Mutating a nanobody against a 3-keto-disaccharide hydrolase domain

The target was a 3-keto-disaccharide hydrolase domain-containing protein from Bacteroidota, and the sequence used may represent only one domain of it.

Target sequence: MKKKIISLLSFGLIVTLLGSCSEKKVANNELSDQEKEEGWTLLFDGKTTNGWHLYNQAKAPSTWMVNNEELVCIPDSINLLHGDLVSDKVYKNFDLKFEWKISKAGNSGVFINVIEQDTIPTAWASGPEYQLLEHENIGADYLKDSTKWSACLYSFAPQKNIAKLKPFGEWNESNIKQNNGKIEFYLNGVLTAEQDLTAETWENMVSNSYFKNFPIFGKNTAGRIALQEWSKGVAFRNIKVKEL

The binder was a nanobody, numbered here sequentially along its chain.

Starting sequence: QVQLQESGGGLVQAGGSLRLSCAASGNTDSIKSMGWYRQAPGKERELVASILRNRVTFYADSVKGRFTISRDNAKNTVYLQMNSLKPEDTAVYYCAASLDYALLGGLNDEEFFDYWGQGTQVTVSS

Here is the predicted structure of the unmutated complex.
């Protein structure tokens, strides 16, 4: 019995190593054969904003546009609708991976578990935020609060492990995982946040924060994904989700 | 390291209009929200209106439909257009700015505003 178990583990290990080493590079906004087999889907097709809409708004030309196969937000654009870009679909258990490129002094974010209702004014009033921030030019006063750095669970905890941020104009790789309310944030392969959104400790953290003023904040373990319009500019690509 | 400069206060007859401005200077890229508070003689300071950098707005019930807050991010300036003014709107109006999402009113939310202006008087005569 022990030899059969060892043989099974050896075969599994060999396949895993070979699979990882042999994966072909694919074009941006496409799934590899391995990703298709693992159950990944695209949230951005590289050409349209299909599958997304502005938070609490009718469809119209907005500050979110497709440029050179990137999903771009330009907050200072005039004569366009402003707002967070929210997914049409609701998600519960998932691995979300995405790449992002931020402008000089830029500020944005990715929200999860977003609830869309007329009485909830913006995505951050319901959904926890994966912070996206340009660090070198945002200003020292902002960076004194280490709970507001990139890849933090915004305003609640500093990075669990210090992750290296790419310079503005360069691409970062990120994941957000949620499984039955337990979340993990990753930046460039580094685990930056962990939280159980069902735990009493989370309820206490929220009640001692500014978010105590928003009754629905952080109470849901399912909802929409949102991309934040904030300042300067951000671009996304390779937005992919695997439901767990 | 942010300074706030208010302007536009004054004396106006009931039913009239005023426009307040608040210009922010210094390290303004980190400001997430700006707003207006007011304090009438013998009253507690209260939120009037606030606006996020992404232009989401909040208003006190007493001013909804009469006051409009807006912002020009390129100039780092927030405006309060006050129409249909009533004697009850007489107060010192304070501009405030926050490094955080400080949008909802009430005196307890004052702790989330990091910077304050010196105030400008608005007097509405009957």
């Amino acid at each position: 019995m022990k030899k059969k178990i060892i043989s099974l583990l050896s075969f599994g290990l060999i396949v895993t190593l070979l699979g990882s080493c042999s994966e072909k590079k694919v074009a941006n906004n496409e799934l590899s054969d391995q990703e298709k087999e693992e159950g990944w889907t695209l949230l951005f097709d590289g050409k349209t904003t299909n599958g997304w809409h502005l938070y609490n708004q009718a469809k119209a030309p907005s500050t979110w546009m497709v440029n050179n196969e990137e999903l771009v937000c330009i907050p200072d654009s005039i004569n366009l609708l402003h707002g967070d870009l929210v997914s049409d679909k609701v998600y519960k258990n998932f691995d979300l991976k995405f790449e992002w490129k931020i402008s000089k002094a830029g500020n944005s974010g990715v929200f999860i578990n977003v609830i869309e209702q007329d009485t909830i004014p913006t995505a951050w009033a319901s959904g926890p935020e994966y912070q996206l921030l340009e660090h070198e030019n945002i200003g020292a006063d902002y960076l004194k609060d280490s709970t507001k750095w990139s890849a933090c669970l915004y305003s609640f905890a500093p990075q669990k492990n210090i992750a290296k941020l790419k310079p503005f104009g360069e691409w970062n790789e990120s994941n957000i995982k949620q499984n039955n309310g337990k979340i993990e944030f990753y930046l460039n392969g580094v685990l930056t946040a962990e939280q159980d959104l069902t735990a009493e400790t989370w309820e206490n953290m929220v009640s001692n924060s500014y978010f105590k003023n928003f009754p629905i904040f952080g109470k849901n373990t399912a909802g929409r994904i949102a991309l934040q319009e904030w300042s300067k500019g951000v671009a996304f690509r390779n937005i992919k989700v695997k439901e767990l | 390291q942010v300074q706030l400069q208010e302007s536009g206060g004054g004396l106006v007859q009931a039913g009239g209009s005023l426009r307040l401005s608040c210009a922010a200077s210094g390290n303004t890229d980190s400001i997430k929200s700006m707003g207006w508070y007011r304090q009438a003689p013998g009253k507690e300071r209260e939120l009037v209106a606030s606006i996020l950098r992404n232009r989401v707005t909040f208003y006190a019930d007493s001013v909804k439909g009469r006051f409009t807050i807006s912002r020009d991010n390129a100039k780092n300036t927030v405006y309060l257009q006050m129409n249909s003014l009533k004697p009850e709107d007489t107060a010192v109006y304070y501009c405030a700015a926050s490094l955080d999402y400080a949008l909802l009113g009430g005196l307890n939310d004052e702790e989330f505003f990091d910077y304050w202006g010196q105030g400008t008087q608005v007097t509405v005569s009957s």

The site on the target combined the aromatic residues Trp124, Tyr142, Tyr154, Tyr210 and Trp230 with charged ones such as Glu129, Asp141, Lys148 and Lys232. The nanobody approached with all three of its binding loops, CDR1 lying near Tyr142, CDR2 along Trp230, and CDR3 reaching toward Tyr154 and Tyr210. All structures and changes in binding described here were predicted by a computer model, and none was measured. Each mutant was built from the best design so far, the incumbent, and compared with it.

The mutant L52D+N54H ranked better than the starting design. In CDR2, Leu52 had touched the target's Trp124 and Trp230, and the more polar Asp52 kept only Trp230. His54 lay against Trp230 as asparagine had, but also reached Glu229 and hydrogen-bonded to its backbone. The binder's Arg53 gained a bond to the Trp230 backbone, while its Asp100 lost one to Tyr154. Closer pairing with this target loop may explain the gain, though neither mutation was tested alone. Both passed into the new incumbent.

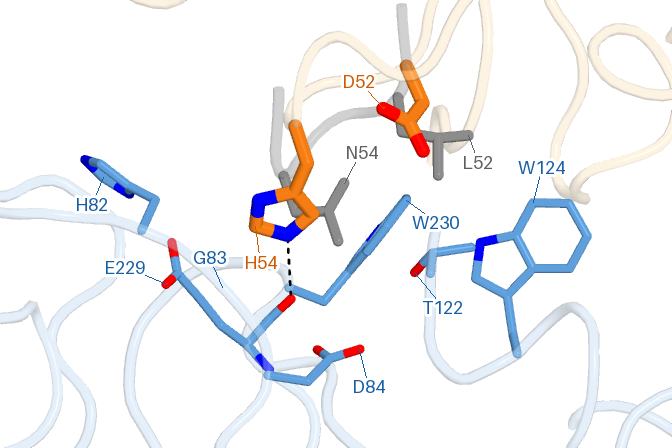
L52D+N54H near the target's Trp124, Glu229 and Trp230, with old side chains in gray, new ones in orange and target residues in blue. The close-ups each come from a single predicted structure, whose polar contacts are dashed; the text follows the consensus of the predictions, so the two can differ.

With A102Y, computed binding went down. Ala102 in CDR3 had rested against the target's Tyr210, and with tyrosine in its place the model could not position the nanobody reliably. A space suited to a methyl group may have been too small for a ring. The incumbent kept alanine.

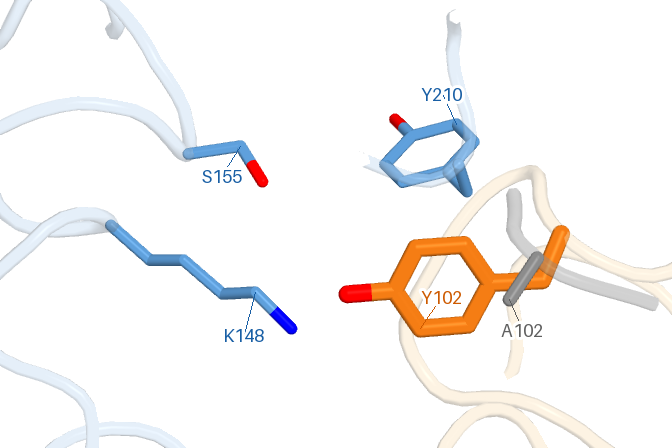
A102Y with the target's Lys148, Ser155 and Tyr210.

K32F+Y101A came out far behind in the prediction and was dropped. Lys32 in CDR1 had lain against the target's Tyr142, Tyr154 and Trp230. Tyr101 in CDR3 had nestled among Trp124, Tyr154, Tyr210, Phe211 and Trp230, with a hydrogen bond to Gln228. Alanine could neither fill that space nor make that bond, and phenylalanine removed the charge at position 32. No dependable complex emerged, and the loss could not be divided between the mutations.

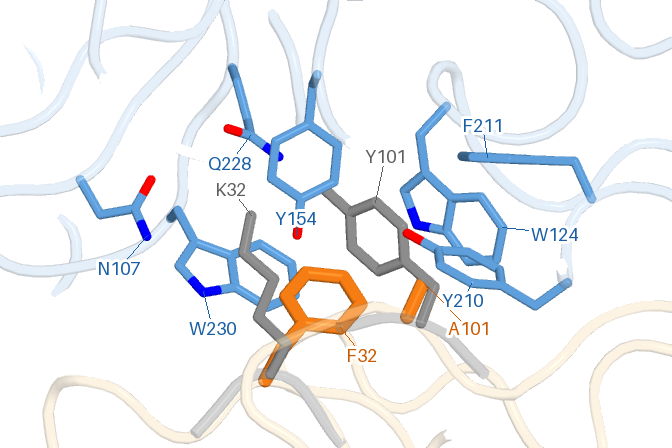
K32F+Y101A laid onto the incumbent's pose, among the target's Trp124, Tyr154, Tyr210 and Trp230.

At the same positions, K32E+Y101M was predicted to bind much more weakly, and its placement was also uncertain. Methionine offered hydrophobic bulk but no flat ring or hydroxyl. Glutamate put a negative charge beside the target's aromatic rings, whose faces generally favor cations. Either could have been responsible, and the incumbent stood.

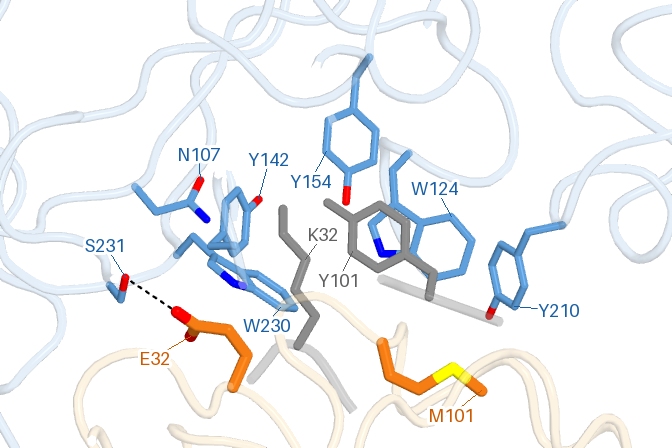
K32E+Y101M with the target's Trp124, Tyr142, Tyr154, Tyr210 and Trp230.

The single mutation K32L ranked worse and was discarded. Leucine preserved some of lysine's hydrocarbon character, yet the model found no convincing fit to the target. This suggested that position 32 needed more than a greasy surface, perhaps lysine's reach or a cation–π attraction to Tyr142, Tyr154 and Trp230.

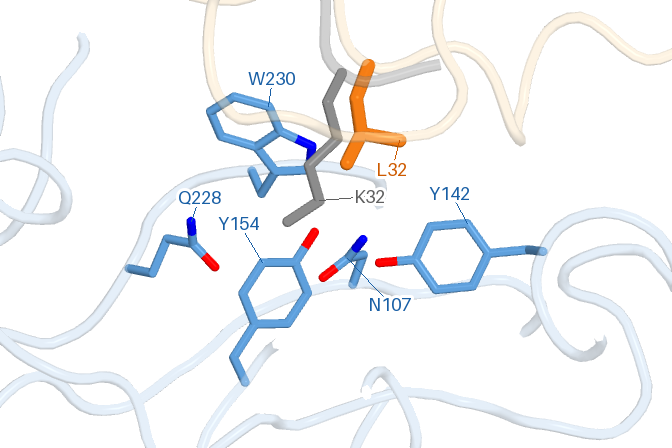
K32L beside the target's Tyr142, Tyr154 and Trp230.

H54S+G105A was computed to be unfavorable. His54 had bonded to the target's Glu229 backbone and lain against Trp230, while Gly105 in CDR3 had made a backbone hydrogen bond to Asn213. Serine may have been too short to replace histidine, or alanine may have constrained the loop. Without a trustworthy structure the two could not be separated, and the pair was set aside.

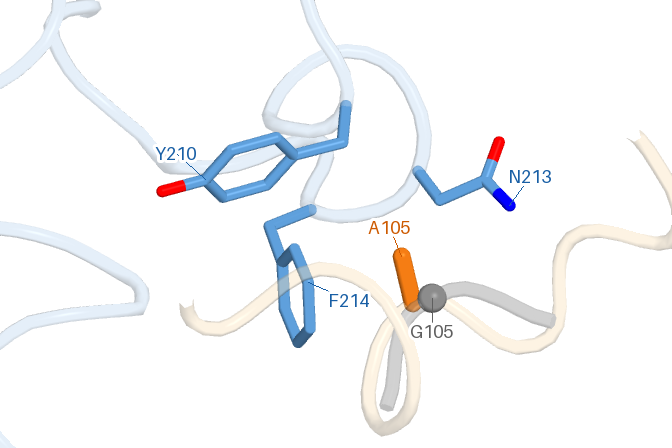
The G105A mutation near the target's Tyr210, Asn213 and Phe214.

Y101V sent computed binding sharply down and left no credible binding arrangement. Because it was made alone, this mutation showed that the prediction depended heavily on the binder's Tyr101. Short, branched valine presumably could not span the target's aromatic pocket, and it had no polar group to offer Gln228. Tyrosine stayed.

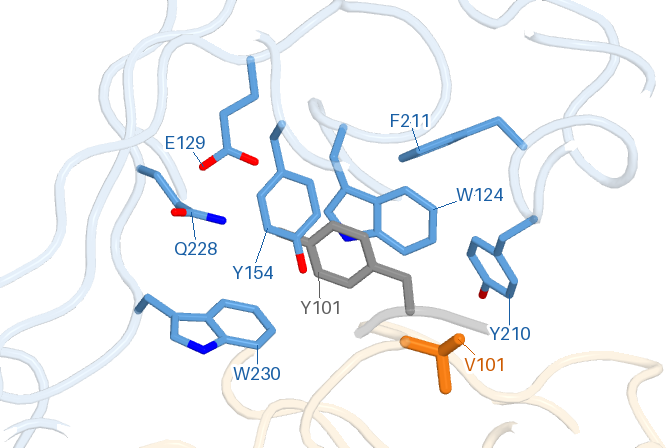
Y101V amid the target's Trp124, Tyr154, Tyr210, Gln228 and Trp230.

The mutant L99Y+Y115H ranked far worse and was not kept. Both CDR3 residues had met the target's Asp141, Tyr115 through a hydrogen bond. Leu99 had also touched Tyr142 and bonded to Lys148 through the backbone. A larger ring at 99 might have crowded this patch, or a shorter one at 115 might have missed Asp141, but the modelled complex was too uncertain to tell.

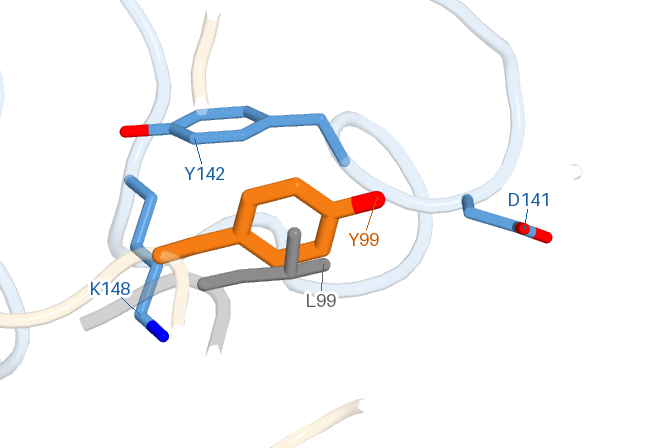
The L99Y mutation with the target's Asp141, Tyr142 and Lys148.

F112Y was predicted to bind much more tightly. Phe112 in CDR3 had only grazed the target's Tyr210, whereas Tyr112 settled against it. The added hydroxyl formed no identified hydrogen bond, so it may have acted by shifting the ring or by suiting a partly exposed position. The firmer contact only partly explained so large a gain. This mutant became the incumbent.

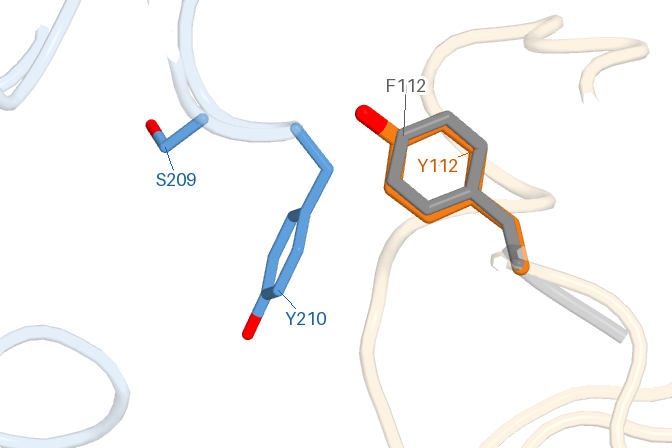
F112Y beside the target's Ser209 and Tyr210.

G105A+F113V came out ahead in the prediction, and both mutations were carried forward. Ala105 retained glycine's backbone bond to the target's Asn213 and added contacts with Tyr210 and Phe214, as though its methyl group filled a small hollow. Neither residue at 113 touched the target consistently. Elsewhere, the binder's Asp100 drew closer to Lys148, and Tyr101 lost contact with Phe211. G105A had now appeared in both a losing and a winning pair, which cast suspicion on H54S in the earlier loss, although the incumbent had also changed in between.

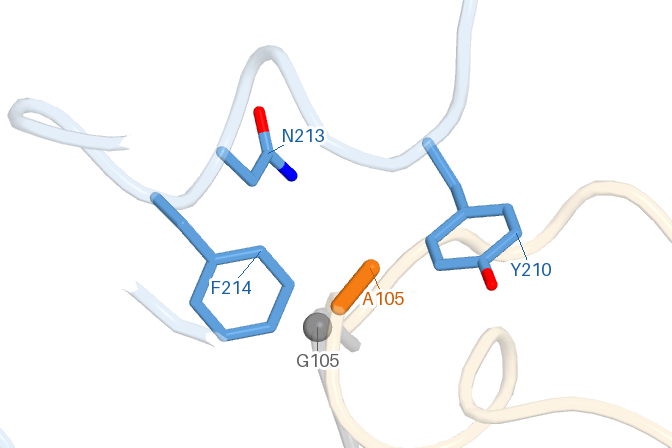
The G105A mutation with the target's Tyr210, Asn213 and Phe214.

For S30P+D52S, computed binding fell steeply, and the incumbent was retained. Ser30 in CDR1 had touched the target's Tyr142, and Asp52 had touched Trp230. Proline restricts the backbone and may have bent CDR1, while serine removed charge and bulk from CDR2. No reliable structure was available to test either explanation.

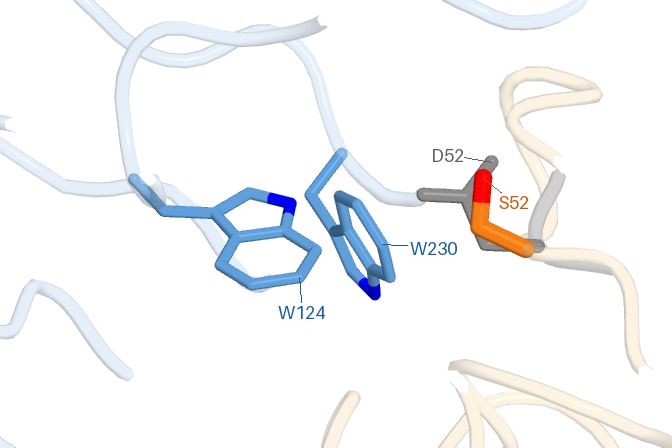
The D52S mutation laid onto the incumbent's pose, near the target's Trp124 and Trp230.

D100F+Y112M was computed to be strongly unfavorable and was rejected. Asp100 in CDR3 had formed a salt bridge with the target's Lys148 while touching Tyr154 and Tyr210. Phenylalanine could not supply that charge, and methionine took away the ring that Tyr112 had set against Tyr210. Either loss could explain why the model no longer settled on a fit.

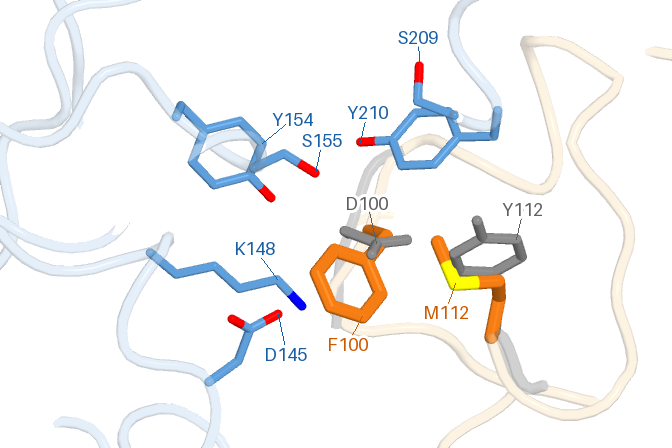
D100F+Y112M laid onto the incumbent's pose, with the target's Lys148, Tyr154 and Tyr210.

A105V ranked far worse. Valine kept alanine's contacts with the target's Tyr210 and Phe214 and the backbone bond to Asn213, and it even reached Trp124, so the contacts did not explain the result. Its branched side chain may have strained the loop or overfilled the space. Touching more of the target did not guarantee a better prediction, and alanine remained.

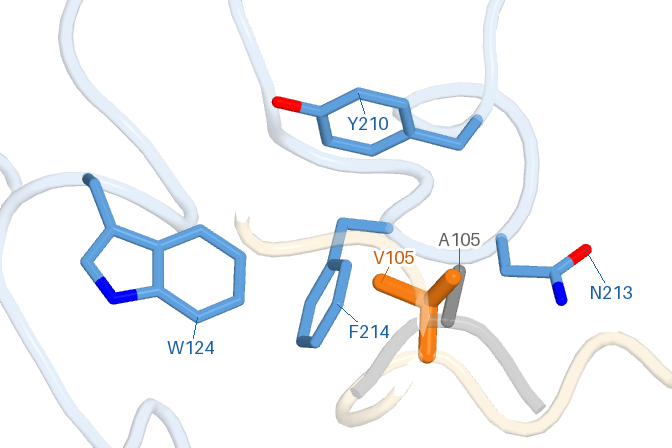
A105V among the target's Trp124, Tyr210, Asn213 and Phe214.

Y101E+L107Y was predicted to bind more weakly and was not adopted. Glu101 still touched the target's Trp124, Tyr210 and Trp230, but it lost Tyr154 and the hydrogen bonds that Tyr101 made in this incumbent to Glu129 and Gln228. A carboxylate near Glu129 would also be expected to meet repulsion. Tyr107 in CDR3 kept leucine's contacts with Tyr210 and Lys212 and added Asn213. Position 101 was the likelier source of the loss, though the pairing left this unproven.

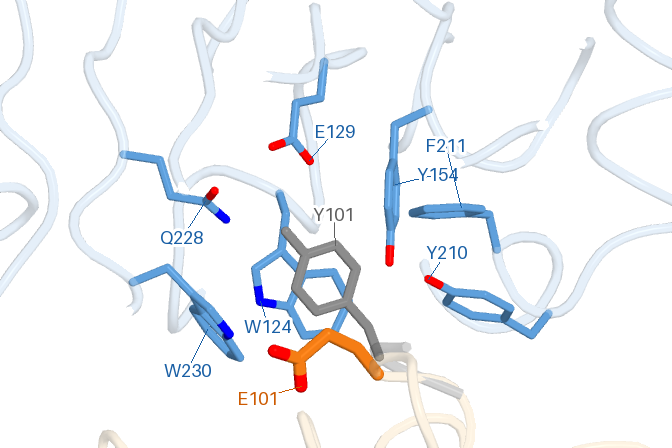
The Y101E mutation with the target's Trp124, Glu129, Tyr154, Gln228 and Trp230.

Y101F+L104Y fell far behind in the prediction, yielding no dependable complex, and the incumbent held. Phenylalanine kept the ring at 101 but lacked the hydroxyl for bonding to the target's Glu129 and Gln228. Leu104 in CDR3 had leaned on Trp124, where tyrosine may have been too bulky. The result was consistent with a role for the hydroxyl but did not isolate it.

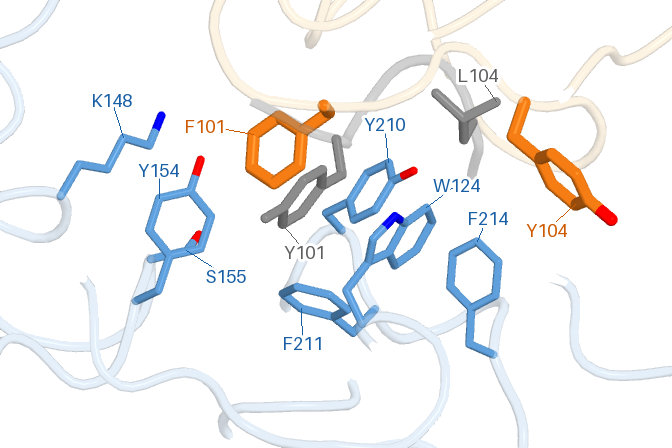
Y101F+L104Y with the target's Trp124, Tyr154, Tyr210 and Phe214.

R53H+L99H left computed binding essentially unchanged. His53 preserved arginine's bond to the target's Trp230 backbone but lost Ser231. His99 kept leucine's contacts with Asp141 and Tyr142 and gained a backbone bond to Tyr154. Meanwhile the binder's Lys32 slipped away from Tyr142, and Tyr115 lay less closely against Asp141. Gains and losses may have cancelled, and the incumbent was not replaced.

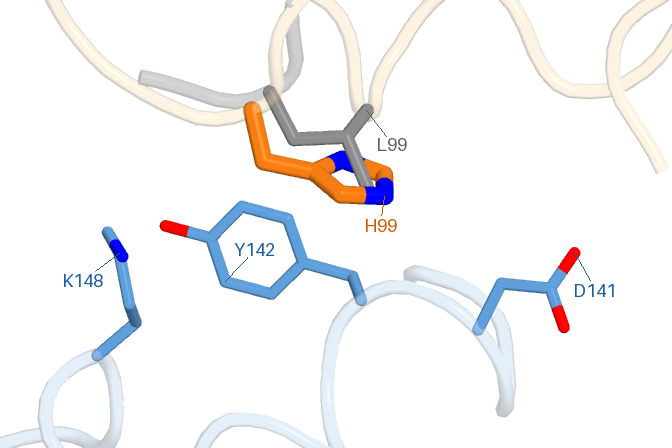
The L99H mutation near the target's Asp141, Tyr142 and Lys148.

The best design overall therefore carried L52D+N54H+G105A+F112Y+F113V. It was predicted to bind much more tightly than the starting nanobody, and its interface was modelled with confidence.

Final sequence: QVQLQESGGGLVQAGGSLRLSCAASGNTDSIKSMGWYRQAPGKERELVASIDRHRVTFYADSVKGRFTISRDNAKNTVYLQMNSLKPEDTAVYYCAASLDYALLAGLNDEEYVDYWGQGTQVTVSS

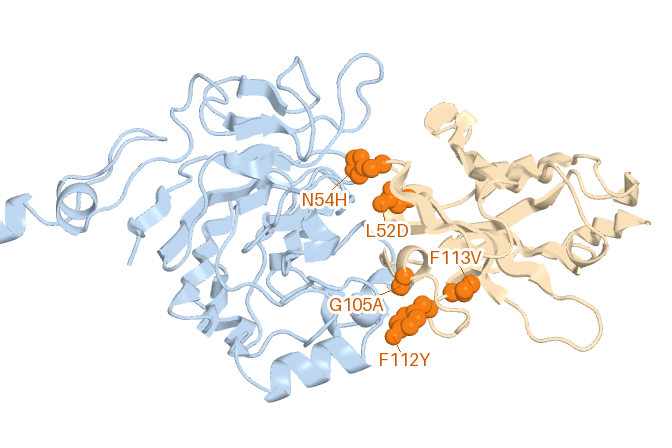
The final complex, with the target in pale blue, the binder in pale orange and the side chains that differ from the start as orange spheres.

Taken together, the predictions favored a binder built around Tyr101, with its ring among the target's Trp124, Tyr154, Tyr210 and Trp230 and its hydroxyl near Glu129 and Gln228. Every mutant that replaced it ranked worse. They also favored lysine at 32, against the target's aromatic rings, and tyrosine at 112, against Tyr210. Beside that same Tyr210, small side chains were preferred, with alanine ahead of tyrosine at 102 and of valine at 105.

Paired mutations gave less certain support for aspartate at 100 opposite Lys148, for Asp52 and His54 along the target's Glu229–Trp230 loop, and for keeping Ser30, Leu104 and Tyr115. Positions 53 and 99 tolerated histidine together. The changes to avoid, by these predictions, were adding bulk at 102, going beyond alanine at 105, and trading away the charged or hydrogen-bonding side chains that met this aromatic surface.